User: The target is a PadR N-terminal domain-containing transcription regulator from Bacillota.

Target sequence: MEIDKEVLRGYIDPIILSILAKADSYGYDIARQAKKSSNETFELKEGTLYVAFKRLEKNGYVVSYWQDGQAARRKYYHLTEKGAAFLQHKKQEWQFIKDLMDGFYKGDE

Starting binder: SADEFEELLNENMAFLMKLDEEKREKYEKIVEKFVEIEEKNFDEDELEEVYEELKELIEKFKAEEEQ

Backbone model:
């Protein structure tokens, strides 16, 4: 089954924020979680994530920090209170749309 | 298109991440411009302009790194 890429674009940010709502994470791990949760049908590529993080930071939905380590540091993202509120709004919006379309579609049988 | 811009980044992200801070700031400004265009209802002419701007910058940086 193939979904229009323009439609999927509208879900990128809510998907990332949903992952961050469970725990702070970094780009590679976020991509891995998204792919796993979609049964390998959805992939967040590095460039897509880079743009999304810029958008999410600009809007104040996430903040980043470095976690110091042995040889390498990773840039972690943390969901802000503003980001959590936005995510909650998107969840309510999705439920409204789902209920709306279920009403129209069930009329077919 | 927005898909073409993101795919250009996807194809070049490994190279871009190796660049120094001065060069990173230059392509980051283009990405920030793309984000603003996305928020303003996806004007296709503006999207094409930022796509070409990023493409030209990447080509310039690759040429500089070969020297």
């Amino acid at each position: 089954m193939e979904i229009d890429k323009e439609v999927l674009r509208g879900y990128i940010d809510p998907i990332i924020l949903s992952i961050l709502a469970k725990a702070d994470s970094y780009g590679y791990d976020i991509a891995r979680q998204a792919k796993k949760s979609s049964n390998e049908t959805f992939e967040l590529k590095e460039g897509t994530l880079y743009v999304a993080f810029k958008r999410l930071e600009k809007n104040g939905y996430v903040v980043s920090y470095w976690q110091d380590g042995q040889a390498a540091r990773r840039k972690y993202y943390h969901l802000t209170e503003k980001g959590a509120a936005f995510l909650q709004h998107k969840k309510q919006e999705w439920q409204f749309i789902k209920d709306l379309m279920d009403g129209f579609y069930k009329g077919d049988e | 298109s927005a898909d073409e811009f993101e795919e250009l980044l996807n194809e070049n992200m490994a190279f871009l991440m190796k660049l120094d801070e001065e060069k990173r700031e230059k392509y980051e400004k283009i990405v920030e411009k793309f984000v603003e265009i996305e928020e303003k209802n996806f004007d296709e002419d503006e999207l094409e302009e930022v796509y070409e701007e990023l493409k030209e910058l990447i080509e310039k940086f690759k040429a500089e790194e070969e020297q």

Advisor: All structures and binding effects here are computed predictions, and none is measured.

User: What does F42Y do to the binder?

Advisor: Predicted affinity is essentially unchanged. F42, in a loop, only grazes the target's R9, and tyrosine makes no lasting contact. The starting binder remains the working design.

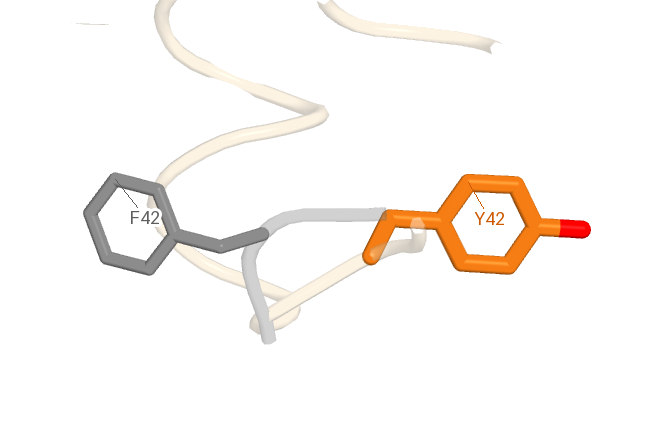
F42Y, with the old binder overlaid on the new pose and no target residue nearby; close-ups show old side chains gray, new ones orange and target residues blue. These views use one predicted model apiece and draw its polar contacts as dashes; some don't hold up in repeat predictions, and the text doesn't count them.

User: What about F5M with E6K, in helix 1?

Advisor: The modelled interaction gets weaker, so neither is kept. Binder E6 forms a salt bridge with the target's R9, whereas lysine, though it packs against target V51, puts a positive charge beside that arginine. Repulsion is a plausible cause, but M5 also loses F5's faint contact with V51.

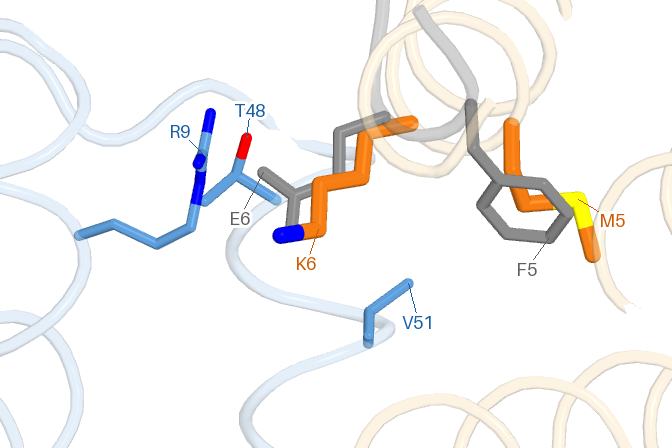
E6K and F5M near target R9, T48 and V51.

User: And E6G with E36K?

Advisor: Predicted affinity decreases sharply, and the pair is dropped. Glycine gives up the bridge to target R9 and may loosen helix 1. Binder E7 and E38 also lose their bridges to target K45 and R9. In helix 2, residue 36 only brushes target K58 before and after, so position 6 is the likelier culprit.

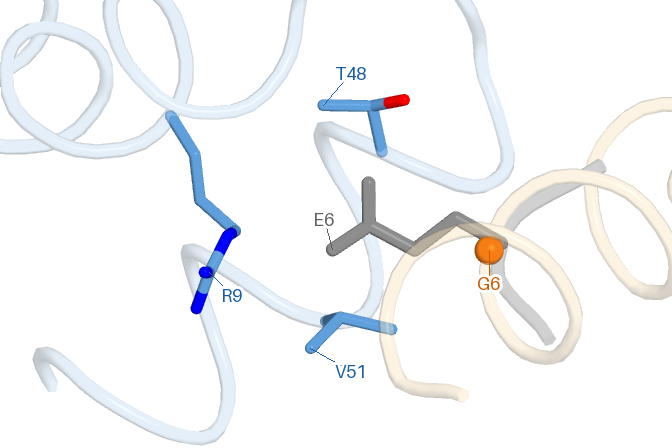
E6G near target R9, T48 and V51.

User: How do V35A and E39G fare in helix 2?

Advisor: They make the modelled interaction much weaker and are discarded. A35 still rests against target R55 and adds K54, but G39 loses the glutamate's salt bridge to target K58 and hydrogen bond to N59. Binder E28 also disengages from K54. Lost charge pairing and a more flexible helix could both contribute.

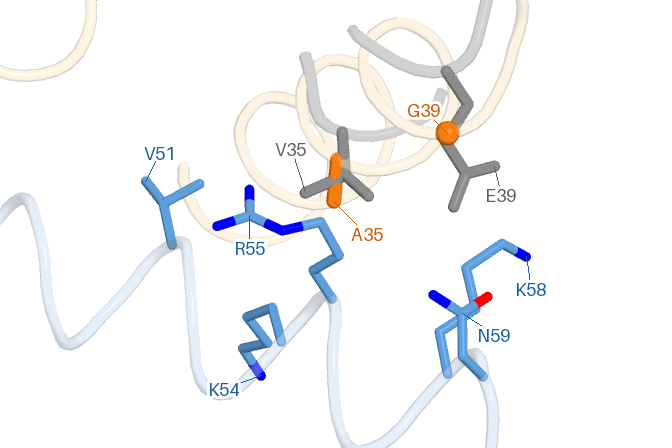
V35A and E39G with target V51, K54, R55, K58 and N59.

User: What happens with M13A and V35I?

Advisor: Predicted affinity decreases, so the working design stands. In helix 1, M13 lies against target E46 and Y50, while alanine reaches only E46. I35 extends valine's contact with target R55 to V51 and K54, but binder V31 loses those same partners. The mutations' separate effects are unclear.

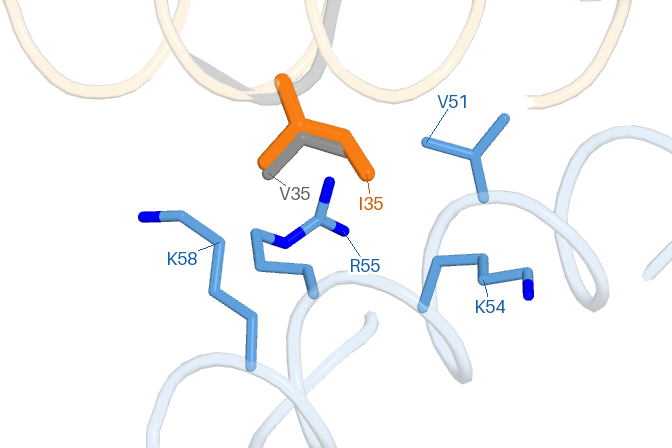
V35I among target V51, K54, R55 and K58.

User: And N10D with M13H?

Advisor: The modelled interaction weakens greatly, and both are set aside. Binder N10 hydrogen bonds to the backbone of target G47 and T48. Aspartate bonds to the E46 backbone instead, bringing its negative charge near that acidic residue. H13 hydrogen bonds to E46 but leaves target Y50. Repulsion and lost packing may each play a part.

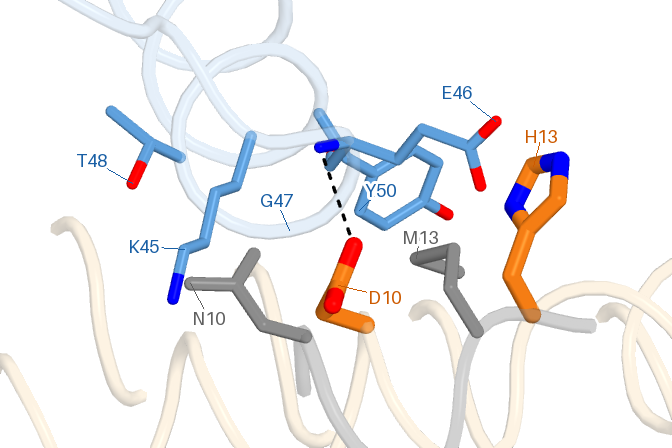
N10D and M13H beside target K45, E46, G47, T48 and Y50.

User: What do D3E and E7D do in helix 1?

Advisor: Predicted affinity holds about level, and neither is adopted. The binder's D3 and E7 pair with target R9 and K45, respectively; both replacements pair with target K5 instead, and E3 also nears the target's own E6. These acids seem able to trade positive partners at little net cost.

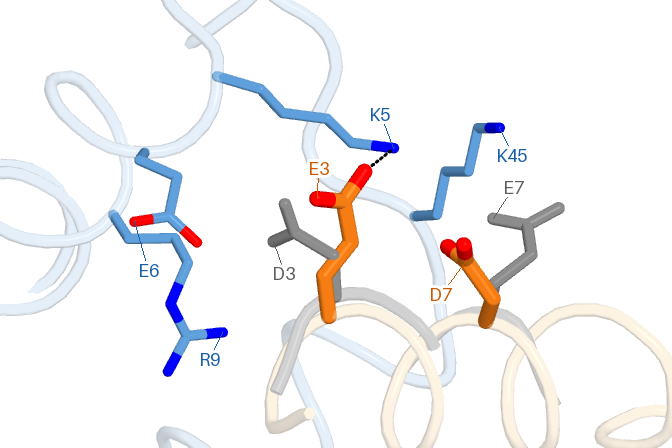
D3E and E7D with target K5, E6, R9 and K45.

User: What about F42G?

Advisor: Predicted affinity increases, and G42 enters the working design. Glycine loses phenylalanine's marginal contact with target R9 and adds none, so contacts do not explain the gain. Its flexibility might suit the binder's loop.

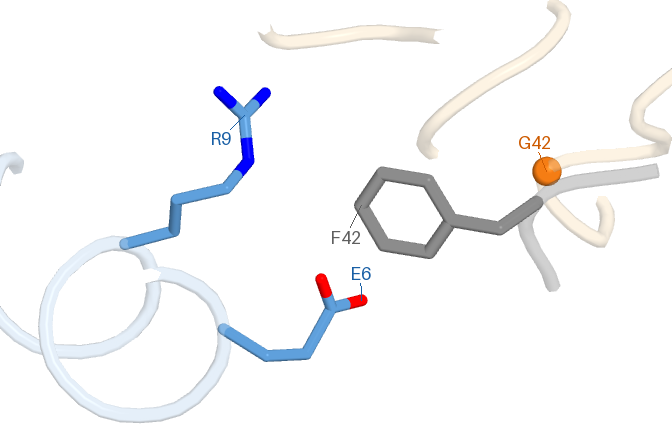
F42G near target E6 and R9.

User: How does L9F fare in helix 1?

Advisor: The modelled interaction gets weaker, so leucine stays. Binder L9 only skims target G47 and V51, while phenylalanine presses against G47 and Y50. Meanwhile, binder V31 loses target V51 and E39 loses R55, suggesting that the larger ring displaces helix 2.

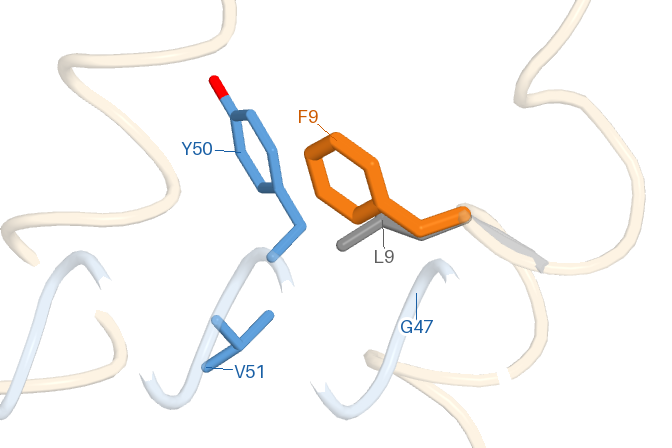
L9F beside target G47, Y50 and V51.

User: And N10L with E38N?

Advisor: Predicted affinity falls steeply, and neither is retained. The binder takes a different pose, with L10 against target K54. Leucine's side chain cannot make N10's hydrogen bonds, and neutral N38, in helix 2, loses the salt bridges to target R9 and R55. Either loss could unseat the original arrangement.

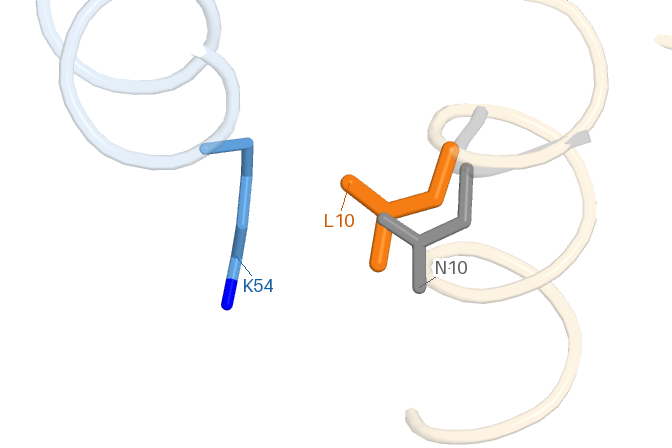
N10L near target K54, with the old binder overlaid on the new pose.

User: What does E6K do alongside L9S?

Advisor: The modelled interaction is far weaker, and the pair is dropped. No reliable pose emerges, so new contacts cannot be read. The step removes an acid that pairs with target R9 and hydrogen bonds to T48, while serine in place of leucine may destabilize the binder's fold.

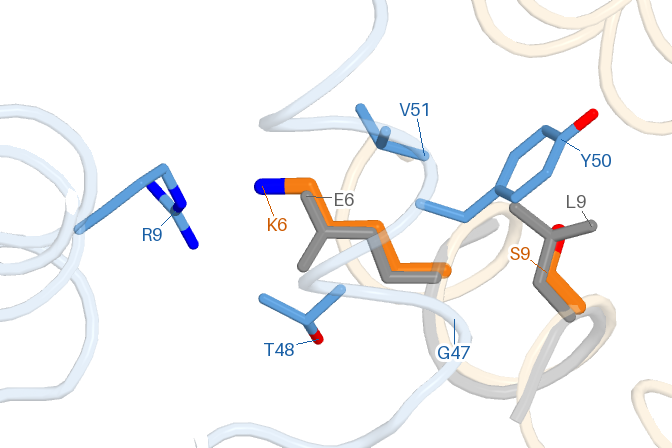
E6K and L9S with target R9, G47, T48, Y50 and V51.

User: What about E39M alone?

Advisor: Predicted affinity decreases, and E39 stays. Methionine lies against target K58 and N59 but cannot reproduce the glutamate's salt bridge and hydrogen bond. Binder E36 picks up a bridge to K58, while V31 loses target V51 and K54. This site appears to want polar pairing more than hydrophobic contact.

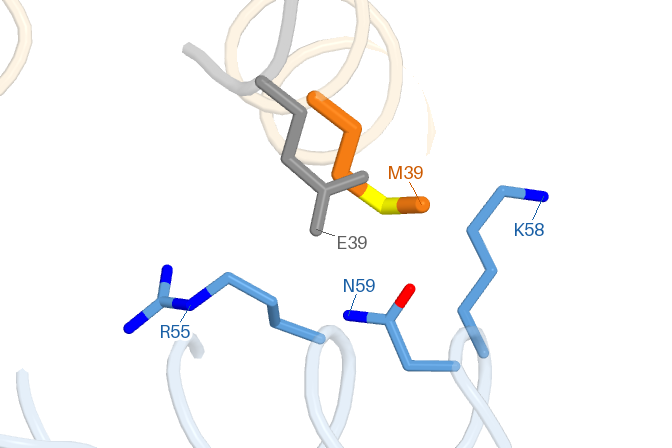
E39M beside target R55, K58 and N59.

User: And E28W with E38Y, both in helix 2?

Advisor: Predicted affinity decreases drastically, so neither carries forward. Binder E28 engages target Y50 and K54, and E38 bridges R9 and R55. With the aromatics, the pose is too uncertain to interpret, though bulky neutral rings are plausibly poor substitutes for acids facing a positive surface.

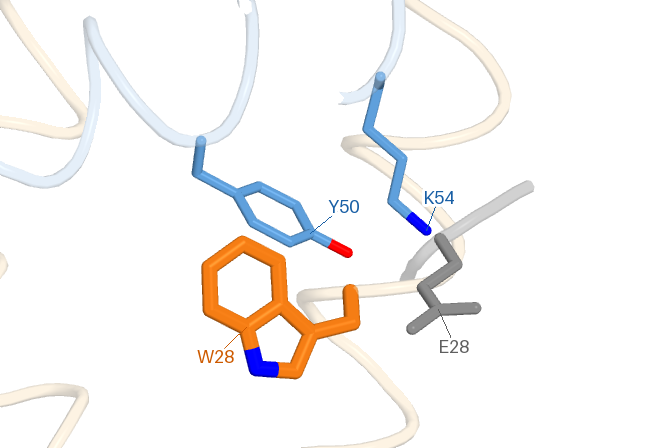
E28W with target Y50 and K54.

User: How do M17K and E28D fare?

Advisor: The modelled interaction gets stronger, and both join the working design. In helix 1, M17 has no stable target contact, but lysine forms a salt bridge with target E46. The shorter D28 keeps the hydrogen bond to target Y50 and the bridge to K54, which binder E32 now also pairs with. The added charge pairing may account for the gain.

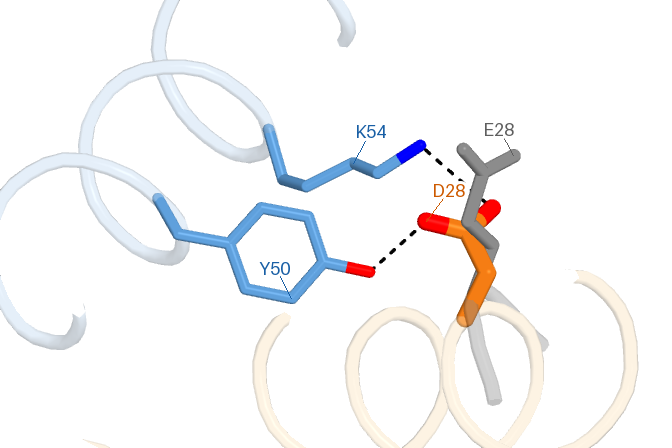
E28D next to target Y50 and K54.

User: What happens with D28E and E36D?

Advisor: Predicted affinity barely moves, leaving the working design as it is. E28 keeps the bridge to target K54 but loses the hydrogen bond to Y50, and binder E32 lets go of K54. D36 turns a glancing contact with target K58 into a salt bridge, perhaps offsetting those losses.

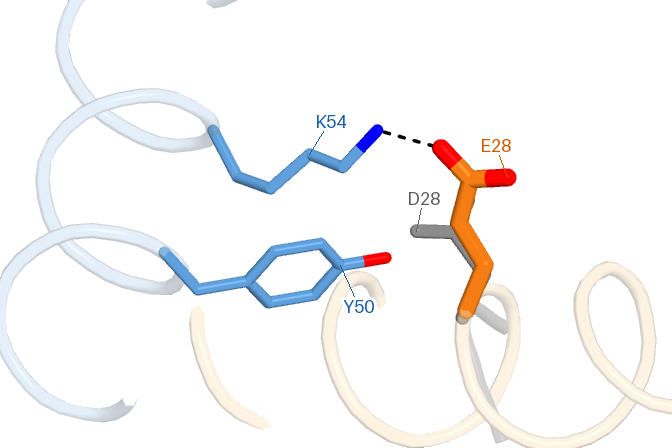
D28E next to target Y50 and K54.

User: And N10S with V35I?

Advisor: Predicted affinity increases, and both are kept. Serine holds the hydrogen bond to the target's G47 backbone and gives up T48, which binder E6 now engages. I35 spreads across target V51, K54 and R55, where valine meets only R55. Since V35I also appears with M13A, where predicted affinity falls, its benefit may depend on its neighbors, or the gain may come from serine.

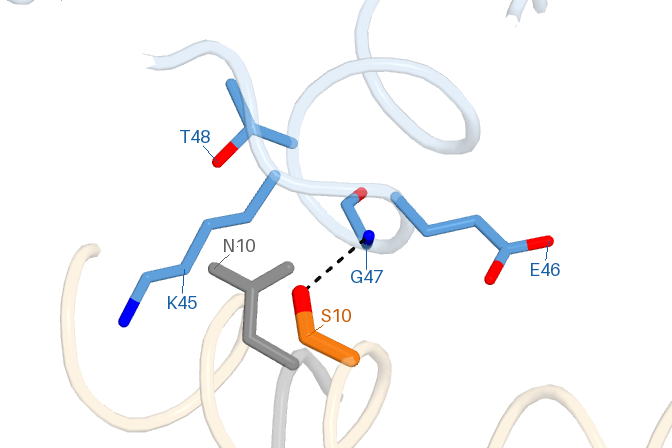
N10S beside target K45, E46, G47 and T48.

User: What do M13Y and K17M do?

Advisor: The modelled interaction stays about as strong, and neither is adopted. Y13 contacts target E46 and Y50 just as methionine does. M17 trades the salt bridge with E46 for contact with Y50, so extra packing may compensate for the lost charge pair.

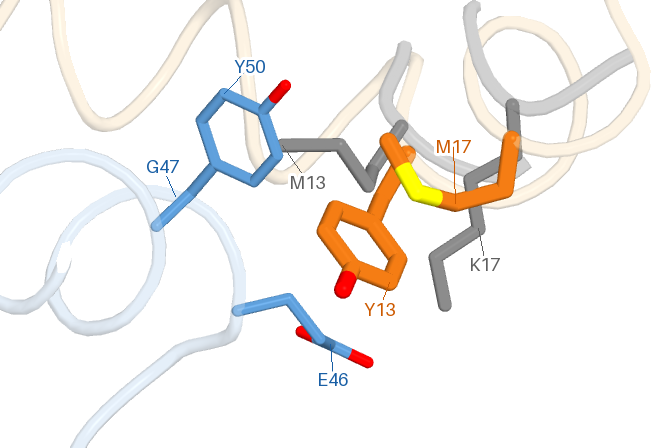
M13Y and K17M with target E46, G47 and Y50.

User: Which design is best overall, and what does this target want?

Advisor: The best carries N10S, M17K, E28D, V35I and F42G. Its modelled interaction is much stronger than the starting binder's, and its interface is predicted with confidence.

Final binder: SADEFEELLSENMAFLKKLDEEKREKYDKIVEKFIEIEEKNGDEDELEEVYEELKELIEKFKAEEEQ

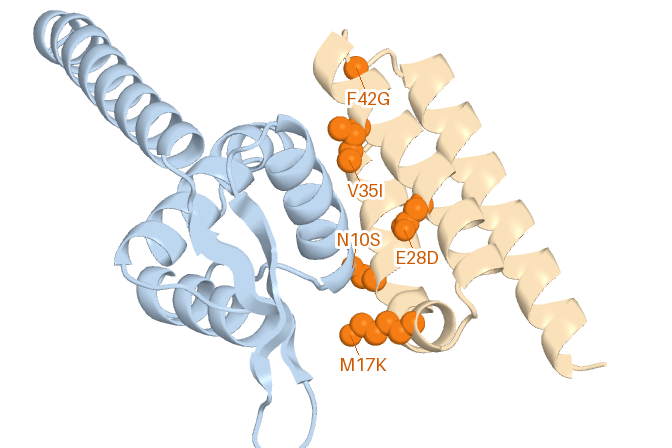
The final complex, with the target pale blue, the binder pale orange and side chains that differ from the start as orange spheres.

The predictions favor acids facing the target's positive residues: binder E6 at R9, D28 or E28 at K54, E38 at R9 and R55, and E39 at K58 and N59. The acids at binder positions 3 and 7 seem more adaptable. Target E46 offers a partner for binder K17, although methionine is tolerated there alongside Y13.

Between these charges, the models favor hydrophobic side chains around target Y50 and V51, supplied by binder M13, Y27, V31, F34 and I35. Position 10 suits a small, neutral hydrogen bond donor for the target's G47 backbone, and the binder's loop favors glycine at 42.

The predictions disfavor phenylalanine at binder position 9 and methionine at 39. Judging from paired mutations, they also argue against lysine or glycine at 6, aspartate or leucine at 10, alanine or histidine at 13, and removing the acids at 28 or 38.